Designing a minibinder against a Streptomyces DUF1877 protein

The starting design is a 77-residue helical minibinder, and its target is a DUF1877 domain-containing protein from Streptomyces. Nothing here is measured: the structures and all changes in binding come from computation.

Target sequence: MDMTLRRISAADADKGFRYVVSGFSGERSGVESECFLGREWEVLEQILLAQGPEEISELPITMGDLLGDDDLGTACFYLPPDEVAVAARFLVSVDTARSVAEHADEIARTFRHGDIPAGYLEILGRYLEKVRDLYAAAAQAGEGVAKLVQG

Starting binder sequence: EEFRDIQRELVRRFFRFFRDLFRGRRRDPTREEVDDYLRREIRELRESSGDMSEEQAEALFLRFRSLFYKLIFRNQQ

Backbone model:
């Protein structure tokens, strides 16, 4: 199950699931308005949960209102602007490299023989930085964050 | 609104289910296991809120069951 985040105004989110989903680029390139997390959303969530109270640390990745879903295995969730502002402040408080390093033993358990691929922890740190940057931009613009999930 | 808060809690429980599923589990759940999970979570939310009707509970169950099935069981029929 892959996840992509996209900043979007509350007005555009009110146009509904089909409109919101059509706005996703489908590219993995890091444009400022989108953040592709792929399957790493799971481990990134676990890292963030260790960094603050659950009600706040769940906001960046897995919290939101269900906008809709389709028969193609797509679902979309939306975090409104006031909660995006809270998430953005939380993400500024997170030391991305340290939080990943503190989670390394649990990350190792997801790999055969506990062998974390070379560079993987650095990749996770860069994912967290991109999430932070997305939320900072959304908060500054008074926008929410749409969360596209694809099975 | 209060019903929105219930839906938000179901979203939170939905993502928790997937996190637990992906953390080193060897086997996908059966449809019966998904149904039992949703029935239990919705029942607990109905008891704690006090305002959710049986019709609202059934609508939430059907909506989230459809979502779980599409994301877990890959609808390729």
């Amino acid at each position: 199950m892959d996840m992509t985040l996209r900043r979007i105004s509350a007005a555009d989110a009110d146009k509904g699931f089909r409109y919101v989903v059509s706005g996703f680029s489908g590219e993995r390139s890091g444009v400022e308005s989108e953040c592709f997390l792929g399957r790493e959303w799971e481990v990134l969530e676990q890292i963030l949960l260790a960094q603050g109270p659950e009600e706040i640390s769940e906001l960046p990745i897995t919290m939101g209102d269900l906008l809709g879903d389709d028969d193609l295995g797509t679902a979309c969730f939306y975090l409104p602007p006031d909660e995006v502002a809270v998430a953005a402040r939380f993400l500024v408080s997170v030391d991305t490299a340290r939080s990943v390093a503190e989670h390394a033993d649990e990350i190792a358990r997801t790999f055969r023989h506990g062998d974390i691929p070379a560079g993987y922890l650095e990749i996770l740190g860069r994912y967290l930085e991109k999430v932070r940057d997305l939320y900072a931009a959304a908060a500054q613009a008074g926008e929410g964050v749409a969360k596209l999930v694809q099975g | 609104e209060e019903f929105r808060d219930i839906q938000r809690e179901l979203v939170r429980r939905f993502f928790r289910f997937f996190r637990d599923l992906f953390r080193g589990r060897r086997r996908d759940p059966t449809r019966e296991e998904v149904d039992d999970y949703l029935r239990r979570e919705i029942r607990e939310l109905r008891e704690s809120s006090g305002d959710m009707s049986e019709e609202q509970a059934e609508a939430l169950f059907l909506r989230f069951r459809s979502l779980f099935y599409k994301l877990i069981f890959r609808n390729q029929q």

The binder sits on its first and third helices. The first lays Val11, Phe14, Phe15, Phe18 and Phe22 across a hydrophobic patch that includes the target's Met1, Met3, Trp41, Phe77 and Val149, while its arginines pair with surrounding acidic residues. The third helix meets the target's stretch from Leu66 to Asp71. Each new design is made from, and compared with, the best so far, called the working design.

1. With histidine in place of the binder's Leu67, predicted binding is weaker. The leucine, on the third helix, rests against the target's Leu66 and Asp69, whereas the mutant cannot be placed reliably. A polar ring may suit this partly hydrophobic site poorly.

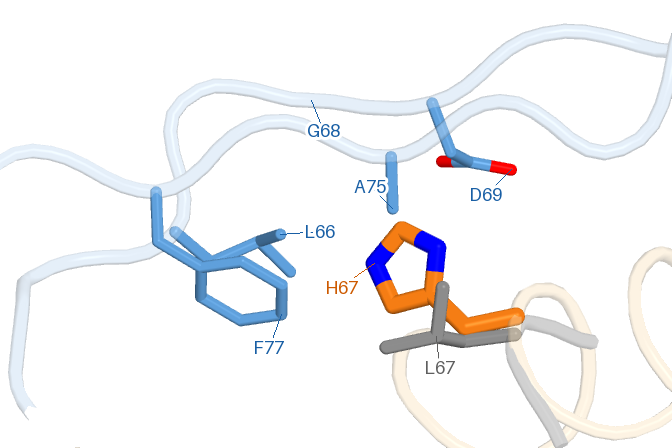
Histidine in place of binder Leu67 near target Leu66 and Asp69, with the old side chain gray, the new one orange and target residues blue. Each close-up shows one of several predicted models, with close polar atoms joined by dashes; the description keeps to bonds found in a majority of the models.

2. Valine in place of Phe14, on the binder's first helix, makes computed binding go down. The phenylalanine lies against the target's Phe77, but valine makes no consistent contact. It is hydrophobic too, yet probably too short to reach.

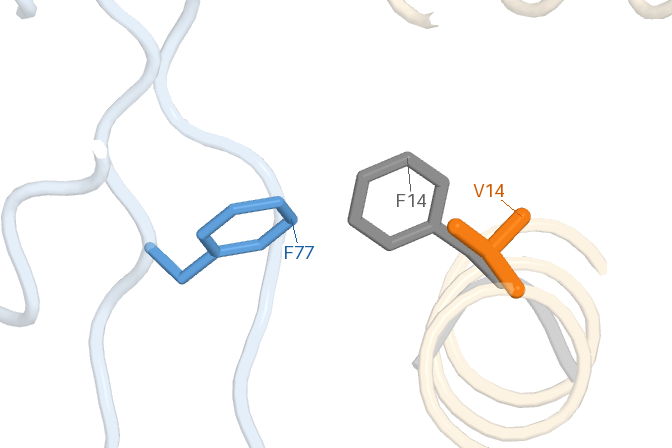
Valine in place of binder Phe14, with target Phe77.

3. Methionine in place of the binder's Phe15 and lysine in place of Arg16 give a lower predicted affinity. Methionine keeps the ring's contacts with target Trp41 and Thr62 but loses Met3, Phe77 and Val149. Lysine keeps the salt bridge to target Glu54 but loses the one to Glu58. Either loss could be responsible.

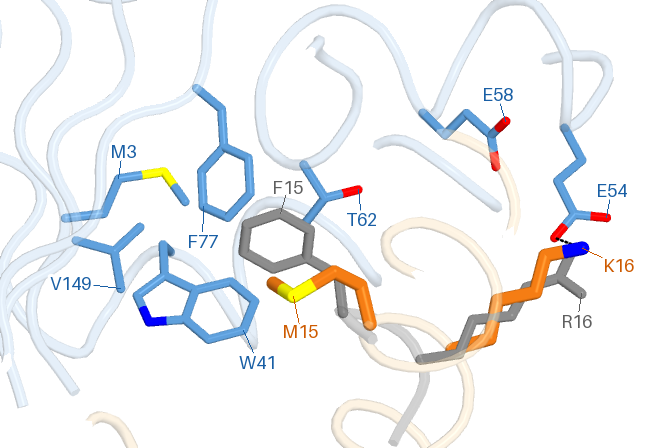
Methionine in place of binder Phe15 and lysine in place of Arg16, with target Trp41, Glu54, Glu58 and Phe77.

4. With valine in place of the binder's Leu67 and arginine in place of Lys70, the modelled interface improves. Valine touches target Leu66 and Asp69, as leucine does. Arginine keeps the salt bridge to Asp69, gives up the one to Asp71, and adds a hydrogen bond to the backbone of target Asp70. Elsewhere, binder Ser66 gains a hydrogen bond to Asp69, and binder Arg23 a salt bridge to target Glu42. This comparison cannot divide the credit, and both mutations enter the working design.

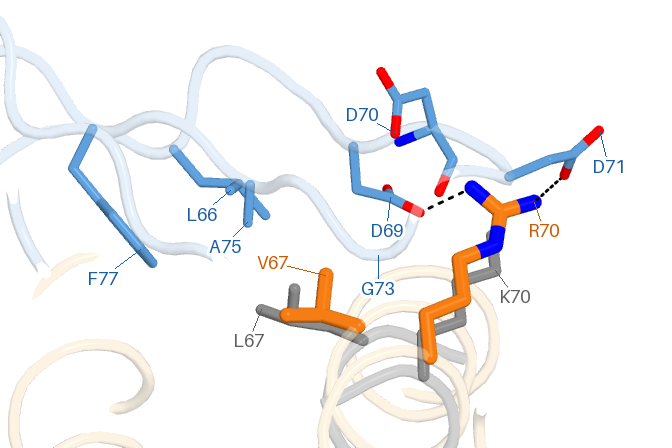
Valine in place of binder Leu67 and arginine in place of Lys70, with target Leu66, Asp69, Asp70 and Asp71.

5. Serine in place of the binder's Val11 makes predicted binding much weaker. Serine still touches target Phe77 and adds a hydrogen bond to the backbone of target Gly64, while binder Phe18 loses contact with target Trp41. The new bond probably cannot repay the cost of burying a hydroxyl where a hydrophobic group belongs.

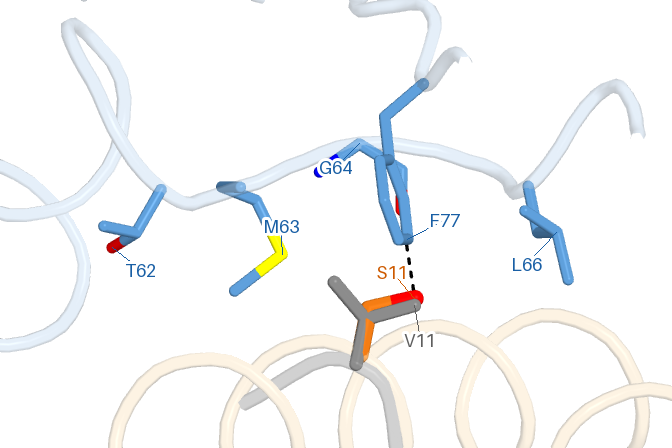
Serine in place of binder Val11, with target Gly64 and Phe77.

6. Serine in place of the binder's Arg12, together with arginine in place of Phe14, sends computed binding sharply down. No dependable binding geometry emerges. Serine cannot reproduce Arg12's salt bridge to target Glu58, and the new arginine brings a charge to the position facing target Phe77. Both are plausible causes.

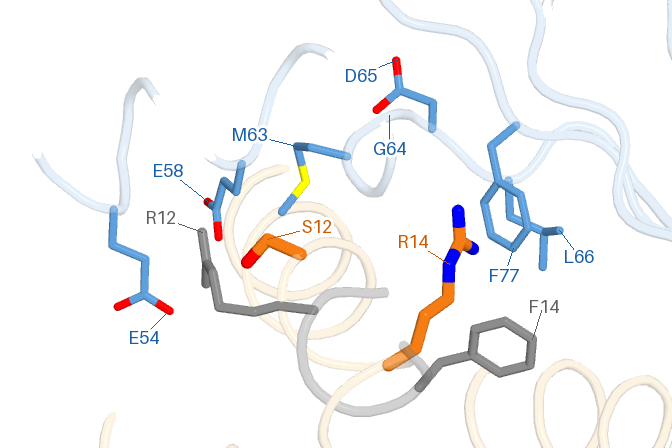
Serine in place of binder Arg12 and arginine in place of Phe14, overlaid on the earlier pose, with target Glu58, Met63 and Phe77.

7. With tyrosine in place of the binder's Phe64 and glycine in place of Asn75, predicted affinity is much higher. Tyrosine lies against target Leu66 just as phenylalanine does, and position 75, in a loop after the third helix, has no lasting target contact before or after. The contacts do not explain the gain or show which mutation supplies it. Both are carried forward.

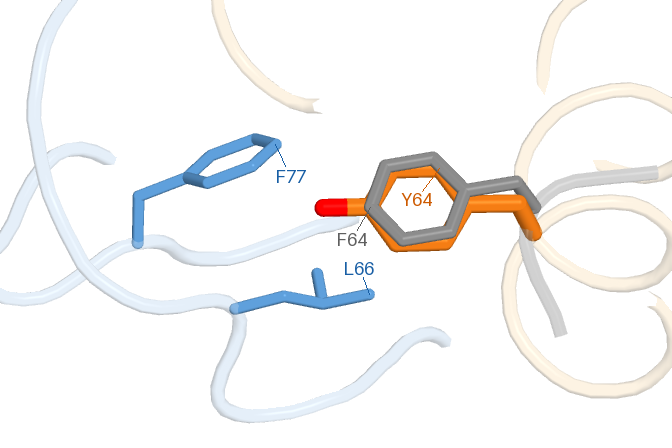
Tyrosine in place of binder Phe64, with target Leu66 and Phe77.

8. Given tryptophan in place of the binder's Arg8 and glutamine in place of Leu71, the modelled interface deteriorates severely. Arg8 lies along target Met63 and Gly64 and forms salt bridges with Asp65 and Glu83, while Leu71 touches target Gln150. The mutant's placement is uncertain. Lost charge pairing, added bulk or the loss of leucine's hydrophobic surface could each contribute.

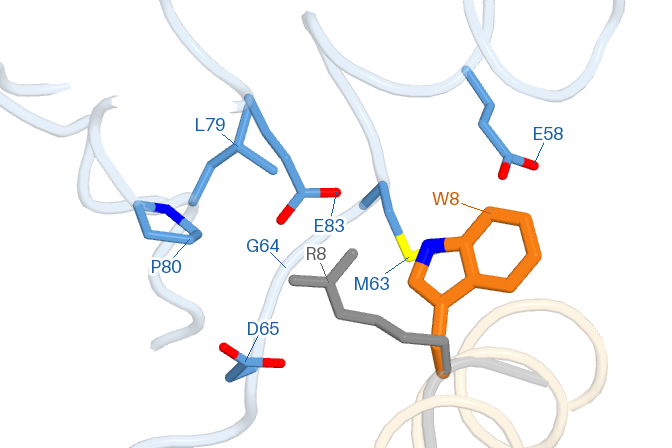
Tryptophan in place of binder Arg8, overlaid on the earlier pose, with target Met63, Asp65 and Glu83.

9. Glutamate in place of the binder's Phe14 and methionine in place of Ser66 leave predicted binding far weaker. The position of the binder becomes unreliable. Glutamate offers target Phe77 a charge instead of a ring, on an already acidic protein, and methionine lacks the hydroxyl that bonds to target Asp69. Their effects cannot be separated.

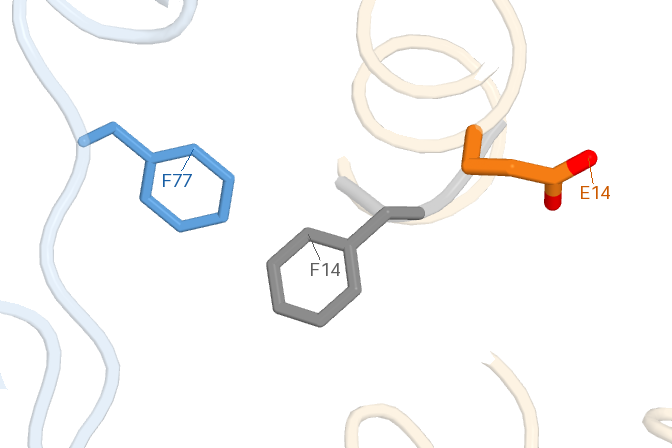
Glutamate in place of binder Phe14, with target Phe77.

10. Serine in place of the binder's Val11, now in the updated working design, makes computed binding go down steeply. Valine here touches both Met63 and Phe77 of the target. Serine again bonds to the Gly64 backbone and keeps Phe77, but loses Met63. The same result in two backgrounds suggests a real need for hydrophobic packing here.

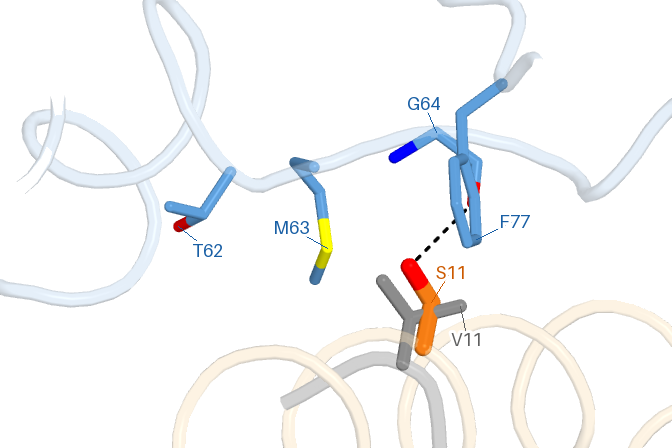
Serine in place of binder Val11, with target Met63, Gly64 and Phe77.

11. With tryptophan in place of the binder's Arg63 and lysine in place of Val67, predicted affinity is much lower. Arg63 donates hydrogen bonds to the backbone of target Leu66 and Leu67, which tryptophan is unlikely to match. Lysine puts a long, charged chain where valine meets target Leu66. The mutant has no trustworthy pose, and either mutation may be the cause.

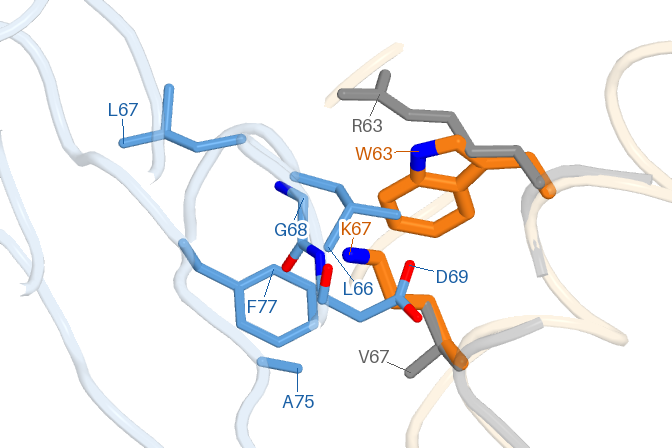
Tryptophan in place of binder Arg63 and lysine in place of Val67, overlaid on the earlier pose, with target Leu66, Leu67 and Asp69.

12. Valine in place of the binder's Arg8 causes the modelled interface to deteriorate greatly. The salt bridges to target Asp65 and Glu83 vanish, and valine only grazes Met63 and Asp65. Binder Arg63, Ser66 and Leu71 also lose contacts. This lone mutation suggests that arginine's reach and charge help seat the whole binder.

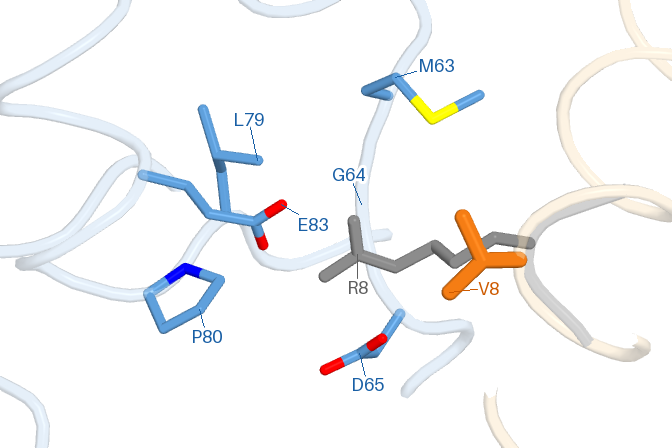
Valine in place of binder Arg8, with target Met63, Asp65 and Glu83.

13. With tyrosine in place of the binder's Arg8 and histidine in place of Val67, computed binding goes a long way down. No clear placement is found. Tyrosine cannot form salt bridges with target Asp65 and Glu83, and histidine again sets a polar ring beside target Leu66. Both echo earlier losses, though their shares are unknown.

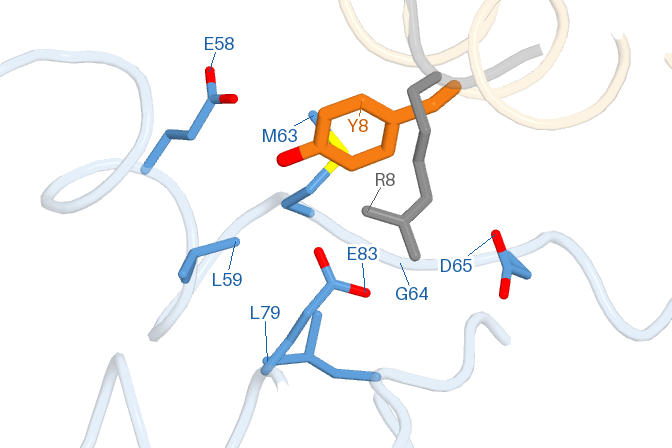
Tyrosine in place of binder Arg8, overlaid on the earlier pose, with target Met63, Asp65 and Glu83.

14. Leucine in place of the binder's Val67, restoring the starting residue, makes predicted binding much weaker. Both residues touch target Leu66 and Asp69, but the first helix's contacts change. Binder Phe14 loses target Phe77, Phe15 loses Met3, and Arg4 loses Glu83, although Arg16 gains salt bridges. The larger side chain may shift how the binder sits, which suggests that valine contributes to the gain in design 4.

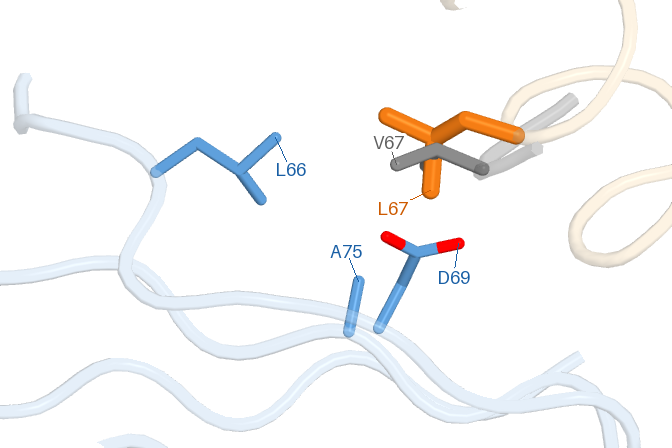
Leucine in place of binder Val67, with target Leu66, Asp69 and Ala75.

15. For isoleucine in place of the binder's Arg23, predicted affinity is far lower. The salt bridge to target Glu42 gives way to simple packing, and binder Val67 loses contact with target Leu66. A positive charge appears to suit this acidic edge better than a hydrocarbon.

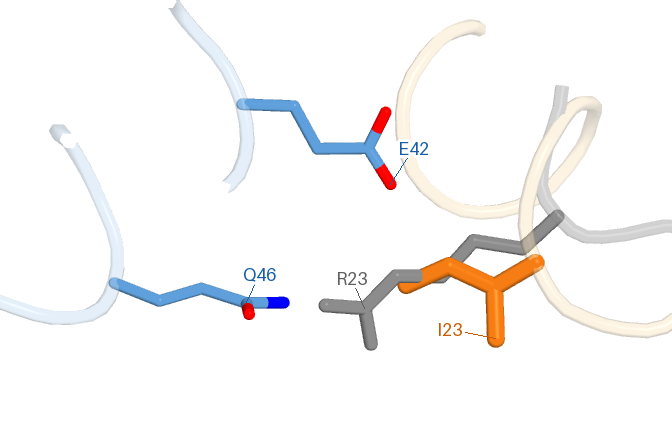
Isoleucine in place of binder Arg23, with target Glu42 and Gln46.

16. With leucine in place of the binder's Phe22, the modelled interface improves. In the working design the ring touches target Met1, whereas leucine settles against Trp41 and Glu42. Binder Phe14 now reaches Met1, and Phe18 regains Trp41. The smaller side chain may let the first helix fit the hydrophobic patch more closely. This mutation is kept.

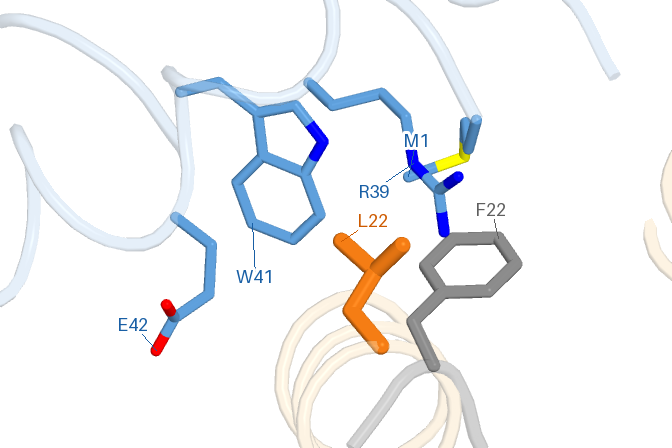
Leucine in place of binder Phe22, with target Met1, Trp41 and Glu42.

Design 16 is the best overall, carrying Leu22, Tyr64, Val67, Arg70 and Gly75. Its interface is modelled with confidence, and its predicted binding is much stronger than the starting design's.

Final binder sequence: EEFRDIQRELVRRFFRFFRDLLRGRRRDPTREEVDDYLRREIRELRESSGDMSEEQAEALFLRYRSVFYRLIFRGQQ

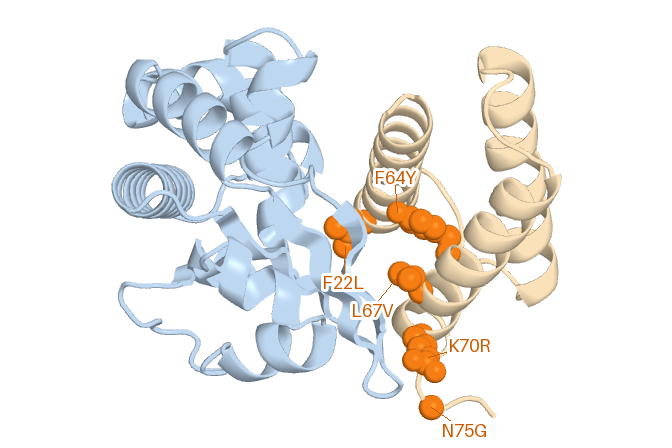
The final complex, with the target pale blue, the binder pale orange and the side chains that differ from the start as orange spheres.

For this target, the predictions favor a hydrophobic center bordered by arginines. On the binder's first helix, that means Val11 and Phe14 against target Phe77, and leucine over phenylalanine at position 22, beside target Trp41. Phe15 spans the patch and looks worth keeping, though it is changed only alongside another mutation. Arg8 and Arg23 supply the long, positive side chains favored near target Asp65, Glu83 and Glu42.

On the third helix, the predictions favor a compact valine at position 67, beside target Leu66. Arg63 and Arg70 complement the target's exposed backbone and Asp69, but their individual value is not isolated, nor is that of Tyr64 or Gly75. The changes to avoid are a polar residue at binder position 11, a short or charged one at 14, larger side chains at 67, and uncharged replacements for Arg8 or Arg23.